The target is pseudoazurin from Pseudomonadota: MKTWLVAAWLCCSAGMATAAEHTVQMLNSGPEGSMVFSPQYLTVAVGDTVRFKAVNSGHYVRSLALPDGVEPWLSEEDQDYSVRIDQPGVYFYMCPPHLMMAMVGIIQAGAPVNLAQVREVAADKRGRILMNGPRFDALLGRLR

The starting binder is an antibody Fv: VH: EVQLVQSGPELKKPGASVKVSCKASGYSFAEFVINWVRQAPGQGLEWMGWILVGIGLPTYADDFKGRFVFSLDTSVSTAYLQISSLKAEDTAVYYCEREDDPSNWGQGTLVTVSS VL: DIQVTQSPSSLSASVGDRVTITCITSTDRLDDLNWYQQKPGKVPKLLISGDLFLLPGVPSRFSGSGSGTDFTLTISSLQPEDVATYYCLQYHGFIMTFGQGTKVEIK

In silico complex, binder last:
Amino acid sequence: MKTWLVAAWLCCSAGMATAAEHTVQMLNSGPEGSMVFSPQYLTVAVGDTVRFKAVNSGHYVRSLALPDGVEPWLSEEDQDYSVRIDQPGVYFYMCPPHLMMAMVGIIQAGAPVNLAQVREVAADKRGRILMNGPRFDALLGRLR
Amino acid sequence: EVQLVQSGPELKKPGASVKVSCKASGYSFAEFVINWVRQAPGQGLEWMGWILVGIGLPTYADDFKGRFVFSLDTSVSTAYLQISSLKAEDTAVYYCEREDDPSNWGQGTLVTVSS
Amino acid sequence: DIQVTQSPSSLSASVGDRVTITCITSTDRLDDLNWYQQKPGKVPKLLISGDLFLLPGVPSRFSGSGSGTDFTLTISSLQPEDVATYYCLQYHGFIMTFGQGTKVEIK
């Protein structure tokens, strides 16, 4: 009796995994090039937090496509911004003033349940890319 | 704080030229697009075009190809709109604008063309 | 040849009324459609970015909807401070086109 109840408590406690925090830097110049979220493609677990760090001035985060049930993202320019990733899927986002320079990013949590939606939105936004087009194409080409 | 401060009002005769300035502060000027927007008295807004500051690449709306020239002086974080061969129909308020969420507009520059 | 037709050109409504402004675009391949408010004697102010995002500080009575070629700005309960001219702005690639504007007045 007592040993089974202690084991049940330990199993419940062990089921509470610590969520990880990830950082995405908003940069004028980074390893991926100019006007970039770094890393551009981030794989996370459902329940993790992503912190966008305003390293250089003039950047903010706006969502382009999110899994169903996720509220739209809009951060304030030059402010750090944190989001918790509560749903599986693909989180596609941009820095609005730098969309034409391909300042976009991908966060993937689990199965890519909204892949078709993300590809449709990306195809639509491709017409607004003036600089760094190959980078945009390579980023979206990583989606499977 | 992002600010766009434009030059003061201009009174010109037909056939003259004018150069409107738009001085930017509070952000990295070379990293953004500057739009130019016209509003004739009592009329709506008209997008004239934009300039990609980092490479100095202008794009003009069809009605503004010709007499309208966008230029820059990055050493003083300033964008310029030059209008040559002024006509009475060029009488308007001219805005510079940095596209973002929220947008940042200059206060506007009234150019009046009359004989 | 991109055209944006905004309707009505003007309207007059009572405080508390629901107001609807429509933009019809000549092409259905929009990147974004923005809504601007310009109060008399003031510079334009962005209200809704990309037809979805209500900007910070914009009252919740403002909303945007639509897709394809048919877009709507709604003021659910008109207030005296909403007297302004409203403009939509369509993006199509690198070209931007304003609607003609809708002047909103209180009767």

The site centres on target loops carrying Y60, P96, P97, H98 and several methionines. Basic R62, K125 and R128 lie toward the light chain, and acidic E77 toward the heavy chain. Numbering is sequential along each chain, and residues without a chain label belong to the target.

All structures and outcomes here come from computation rather than measurement. Each trial is compared with the reference, the best design so far.

## Trial 1: Two shorter charges and a ring

Q: Would heavy-chain R98K/E99D with light-chain S49F be a gain or a loss for binding?

A: A predicted loss. In the reference, heavy-chain R98 pairs with E77, heavy-chain E99 pairs with R128, and light-chain S49, in the framework, hydrogen-bonds to R62. All these polar links could be disturbed, but the mutant cannot be placed reliably, so the cause stays open.

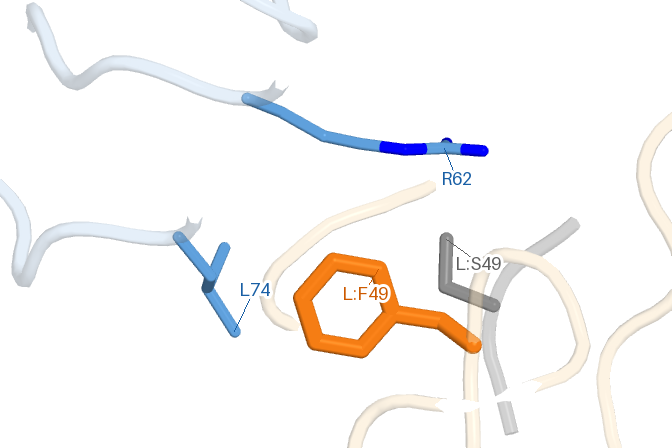
Light-chain S49F, with the old side chain gray, the new one orange, and target R62 and L74 blue. Throughout, dashed lines are the polar contacts of just the one model drawn; the discussion ignores those that don't recur across predictions.

## Trial 2: More bulk, fewer acids

Q: Is heavy-chain V33F/D101N with light-chain D32L expected to enhance or reduce affinity?

A: It is expected to reduce it. The mutations enlarge a side chain resting on M100 and remove the charges that link heavy-chain D101 to R62 and light-chain D32 to K125 and R128. Leaving that basic patch short of partners is a plausible cost, though there is no dependable structure to check.

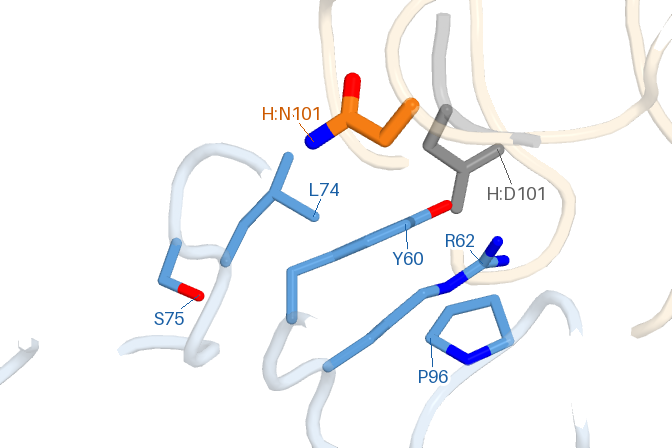
Heavy-chain D101N beside target Y60, R62 and S75.

## Trial 3: A charge on each chain

Q: Does heavy-chain L57R with light-chain S49E hurt binding?

A: No, it is predicted to help greatly, and both mutations enter the reference. Where serine only hydrogen-bonds to R62, light-chain E49 forms a salt bridge with it, hydrogen-bonds to Y60 and lies against Y60, R62 and P96. Elsewhere, heavy-chain D101 gives up its R62 bridge, heavy-chain D100 meets P97, and light-chain P56 meets E76.

Heavy-chain position 57 just grazes L130 either way. The glutamate's reach and charge are thus the likelier explanation, although it is not tested alone.

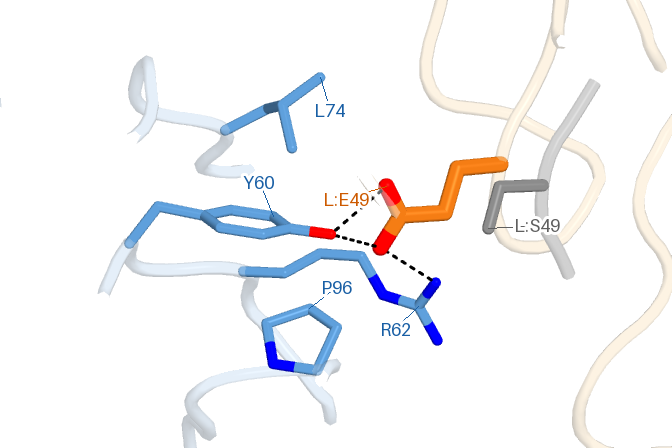
Light-chain S49E among target Y60, R62, L74 and P96.

## Trial 4: Position 32 on both chains

Q: What is the binding outcome of heavy-chain F32D with light-chain D32E?

A: A large predicted reduction. Heavy-chain F32, in CDR-H1, covers G58, P97 and H98, a surface with little to compensate a buried acid. Light-chain D32, in CDR-L1, now bridges R62, K125 and R128, an arrangement that extra length might upset. Both ideas are inferences, since the mutant has no trustworthy pose.

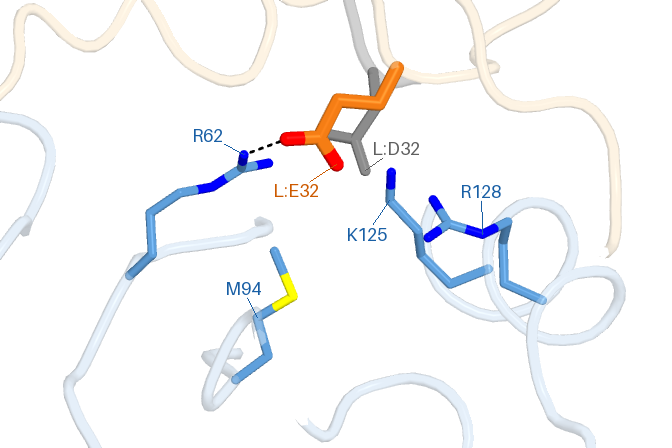
Light-chain D32E near target R62, K125 and R128.

## Trial 5: Smaller heavy-chain residues

Q: How does heavy-chain F32L/E99S rate: helps, hurts, or neutral?

A: It hurts badly in the prediction. Heavy-chain E99 only brushes P97 in this reference, so suspicion falls on losing the ring over G58, P97 and H98, as in the previous trial. Neither trial isolates that change, and this complex is also too uncertain to inspect.

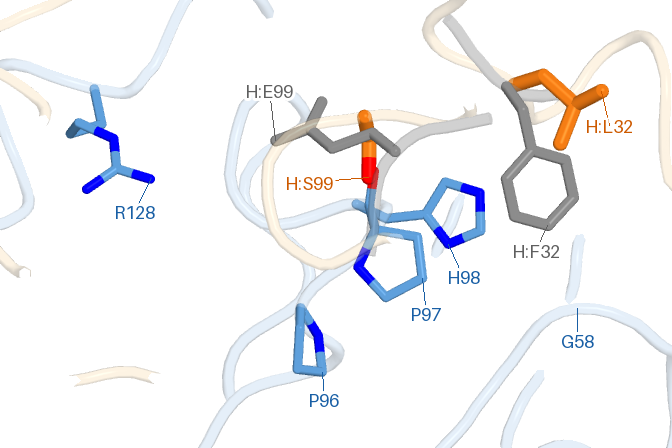
Heavy-chain F32L/E99S with target G58, P97, H98 and R128.

## Trial 6: Branched side chains

Q: Would heavy-chain L52V with light-chain G93I be a gain or a loss?

A: A large computed loss. Heavy-chain position 52, in CDR-H2, loses faint contacts with M101 and M131, while light-chain position 93, in CDR-L3, still skims G127 and R128. These small shifts do not explain the drop. Side chains that branch close to the backbone may strain the loops.

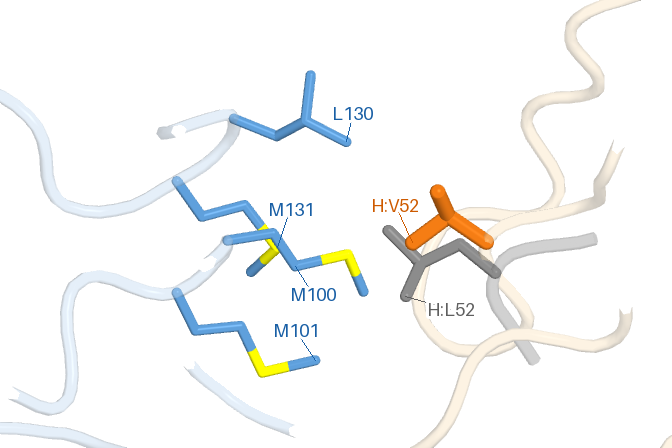
Heavy-chain L52V facing target M100, M101, L130 and M131.

## Trial 7: Leucine in CDR-L3

Q: Is light-chain F94L expected to enhance or reduce affinity?

A: It is expected to enhance it, and it is carried forward. The phenylalanine touches M100, R128, I129 and L130, whereas leucine keeps only M100 and R128. As the sole mutation it earns the credit, but the contacts do not show why. Perhaps a smaller hydrophobic group fits more comfortably.

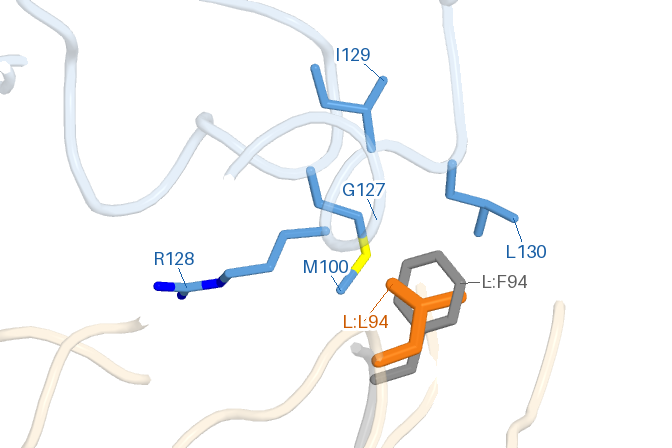
Light-chain F94L against target M100, R128, I129 and L130.

## Trial 8: Replacing heavy-chain acids

Q: Does binding suffer with heavy-chain E31F/E99Q/D101Q?

A: No, predicted binding improves, and all three join the reference. Heavy-chain F31 keeps the backbone hydrogen bond to H98 and offers M35 a greasier neighbour. Heavy-chain Q101 replaces an acid lying close to E77 and hydrogen-bonds to Y60 and the S75 backbone.

Heavy-chain position 99 loses its faint touch on R128, and light-chain L94 leaves M100. Less repulsion and a better hydrophobic match could both contribute.

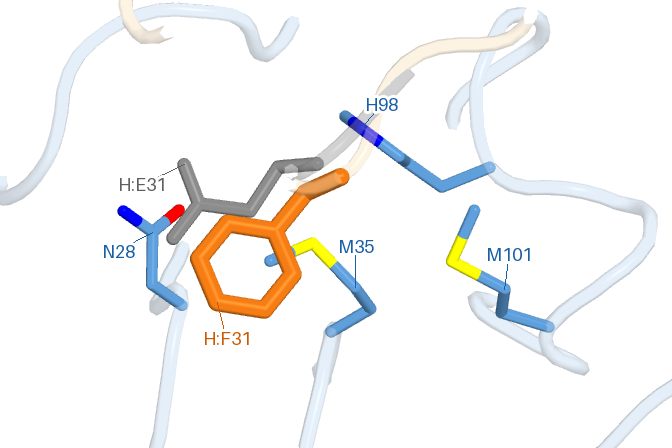
Heavy-chain E31F near target M35, H98 and M101.

## Trial 9: CDR-H2 and CDR-H3

Q: What does heavy-chain L52Q/P102L do to binding?

A: No meaningful shift is predicted, so the reference stays. Glancing contacts become firmer, with heavy-chain Q52 against M100, L130 and M131 and heavy-chain L102 against E77. However, heavy-chain W50 loses L130, and heavy-chain D100 approaches the like-charged E77. The gains and costs may cancel.

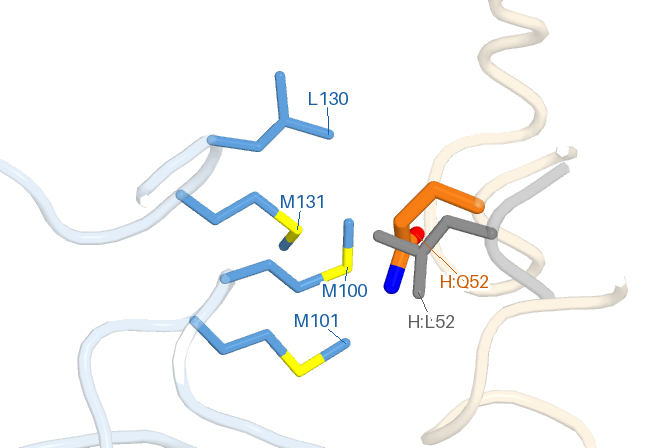
Heavy-chain L52Q beside target M100, L130 and M131.

## Trial 10: Methionine and tryptophan

Q: Is light-chain L30M/E49W helpful, harmful, or neutral?

A: Harmful, as modelled. Light-chain W49 spreads over Y60, R62, L74 and P96 but lacks the glutamate's salt bridge and hydrogen bond. Light-chain M30 stays on the target helix, yet the backbone hydrogen bonds to D124 and K125 disappear. Broader packing seems a poor substitute for these polar links.

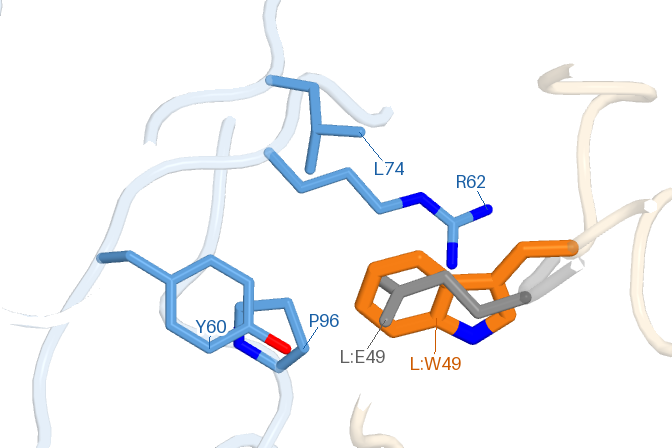
Light-chain E49W among target Y60, R62, L74 and P96.

## Trial 11: Two arginines and an amide

Q: Would light-chain D31R/Y91N/G93R be a gain or a loss?

A: A predicted loss. Light-chain R31 gains a salt bridge to E120, light-chain N91 adds a backbone hydrogen bond to R128, and light-chain R93 settles on G127, while light-chain L30 stops packing against D124. The contacts alone hardly explain the result. Added positive charge near K125 and R128 may outweigh them.

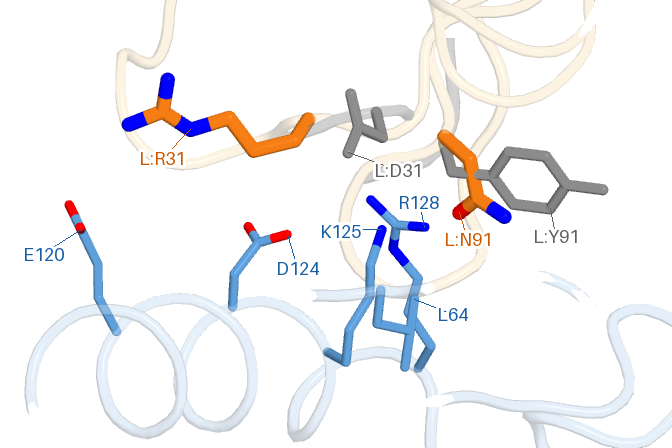
Light-chain D31R/Y91N with target E120, D124, K125 and R128.

## Trial 12: Light-chain aromatics

Q: Should light-chain F53Y/Y91L raise or lower affinity?

A: It is expected to lower it. In CDR-L2, light-chain Y53 retains R62, P72 and L74, adding contact with W73 and hydrogen bonds to S63. Light-chain L91 still leans on R128. No lost contact at these positions accounts for the decline, though burying a hydroxyl or removing an aromatic face from arginine could be costly.

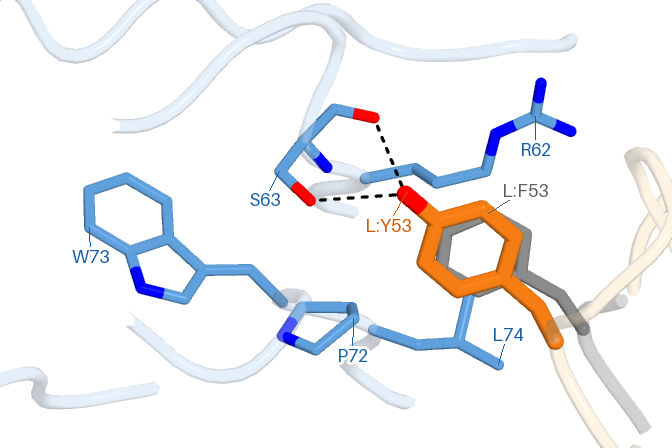
Light-chain F53Y near target R62, S63, P72, W73 and L74.

## Trial 13: Arginine to lysine

Q: Does heavy-chain R98K alone hurt binding?

A: No, it is essentially neutral in the prediction, and the reference keeps arginine. The salt bridge to E77 vanishes and lysine finds no lasting partner, so that bridge appears dispensable here. This hints that the other mutations drive the loss in trial 1, although the reference has since changed.

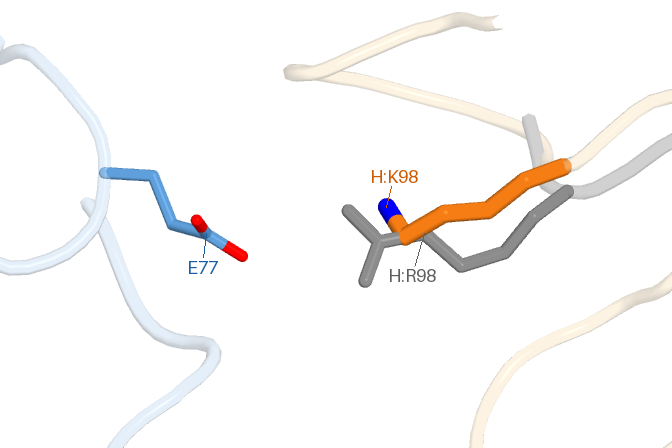
Heavy-chain R98K opposite target E77.

## Trial 14: Charges along the helix

Q: What is the binding outcome of light-chain L30K/Y91E?

A: Little computed change, and neither mutation is kept. Light-chain E91 forms a salt bridge with R128, while light-chain D32 trades R128 for R62. Light-chain K30 still touches D124 but loses E120, V121 and the backbone hydrogen bonds. The charge network seems rearranged with no net benefit.

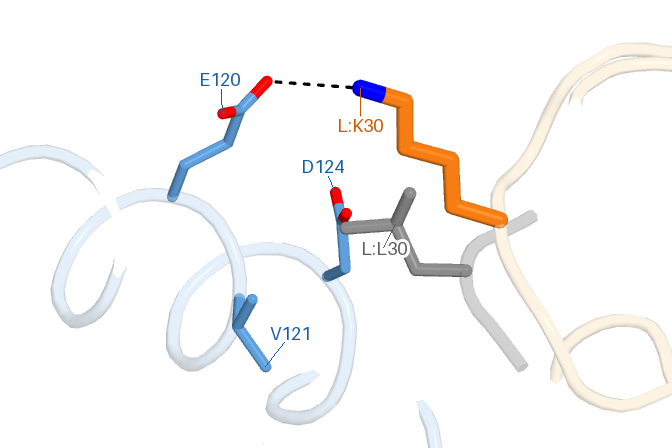
Light-chain L30K beside target E120, V121 and D124.

## Trial 15: The charge of CDR-H3

Q: Does heavy-chain D100S/P102K help, hurt, or do neither?

A: It is predicted to help, and the pair becomes part of the reference. Heavy-chain S100 gives up the aspartate's packing on P96 and P97, and heavy-chain K102, like the proline, only grazes E77. Between them, heavy-chain Q101 gains contact with E76 and hydrogen bonds to E77, while heavy-chain F32 leaves P97. A more positive loop may suit this acidic edge even without a new salt bridge.

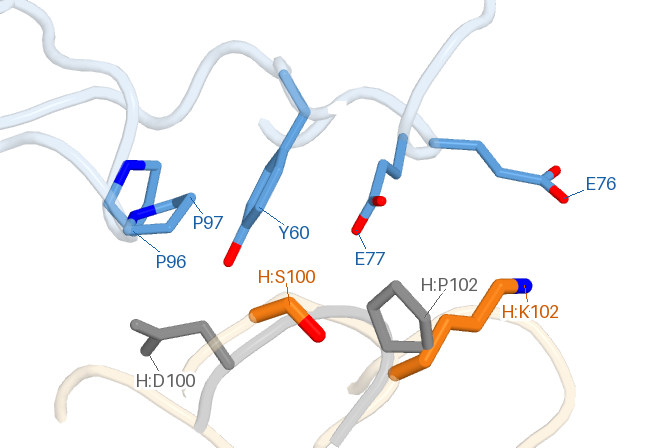
Heavy-chain D100S/P102K with target E76, E77, P96 and P97.

## Trial 16: Around CDR-L2

Q: Would light-chain E49N/F53V be a gain or a loss?

A: A large predicted loss. Light-chain N49 holds neither Y60 nor R62, and light-chain V53 keeps L74 but loses R62 and P72. Light-chain D51 moves against R62 and L74, while light-chain L30 loses its hydrogen bonds to the helix. Removing both an acid and a ring from R62 probably undermines this side of the interface.

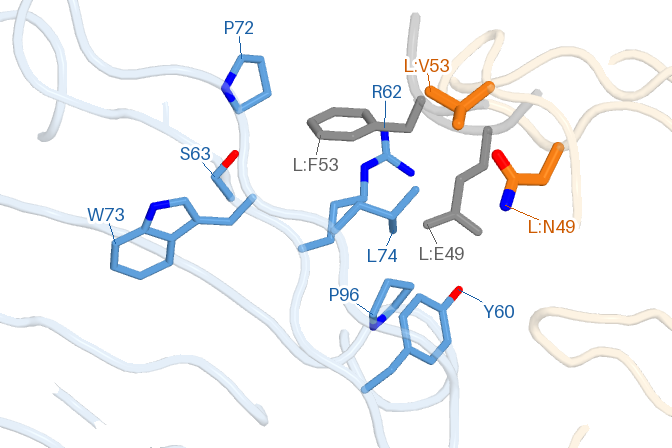
Light-chain E49N/F53V among target Y60, R62, P72 and L74.

## What this target wants

The best design comes from trial 15: VH: EVQLVQSGPELKKPGASVKVSCKASGYSFAFFVINWVRQAPGQGLEWMGWILVGIGRPTYADDFKGRFVFSLDTSVSTAYLQISSLKAEDTAVYYCERQSQKSNWGQGTLVTVSS VL: DIQVTQSPSSLSASVGDRVTITCITSTDRLDDLNWYQQKPGKVPKLLIEGDLFLLPGVPSRFSGSGSGTDFTLTISSLQPEDVATYYCLQYHGLIMTFGQGTKVEIK

It carries heavy-chain E31F/L57R/E99Q/D100S/D101Q/P102K and light-chain S49E/F94L. Its interface is modelled with confidence, and its predicted binding is far better than the start's.

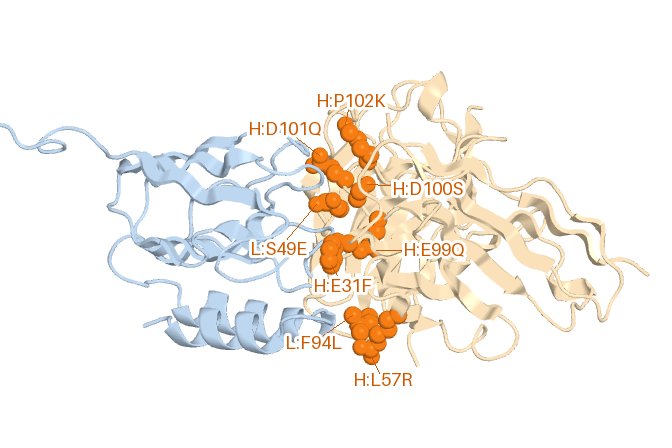
The final complex, with the target pale blue, the binder pale orange and the side chains that differ from the start as orange spheres.

On the light chain, the predictions favor acids facing the basic patch: light-chain E49 at Y60 and R62, and light-chain D32 among R62, K125 and R128. Around them sit the rings of light-chain F53 and light-chain Y91, with light-chain L30 on the helix. Leucine over phenylalanine at light-chain position 94 is the only gain traced to a single mutation.

On the heavy chain, they favor hydrophobic cover for the methionine-rich loops, with heavy-chain F31 on M35, heavy-chain F32 on G58 and H98, and heavy-chain W50 on M100. Near E76 and E77, they favor a CDR-H3 with its acids replaced and heavy-chain Q101 bonding to the target backbone.

Mostly on the evidence of combined mutations, they argue against stripping the acids at light-chain positions 32 and 49, adding arginines near the basic patch, replacing heavy-chain F32, or pairing heavy-chain V52 with light-chain I93. Extra contacts alone are a poor guide, and matching each patch's charge appears to serve predicted binding better.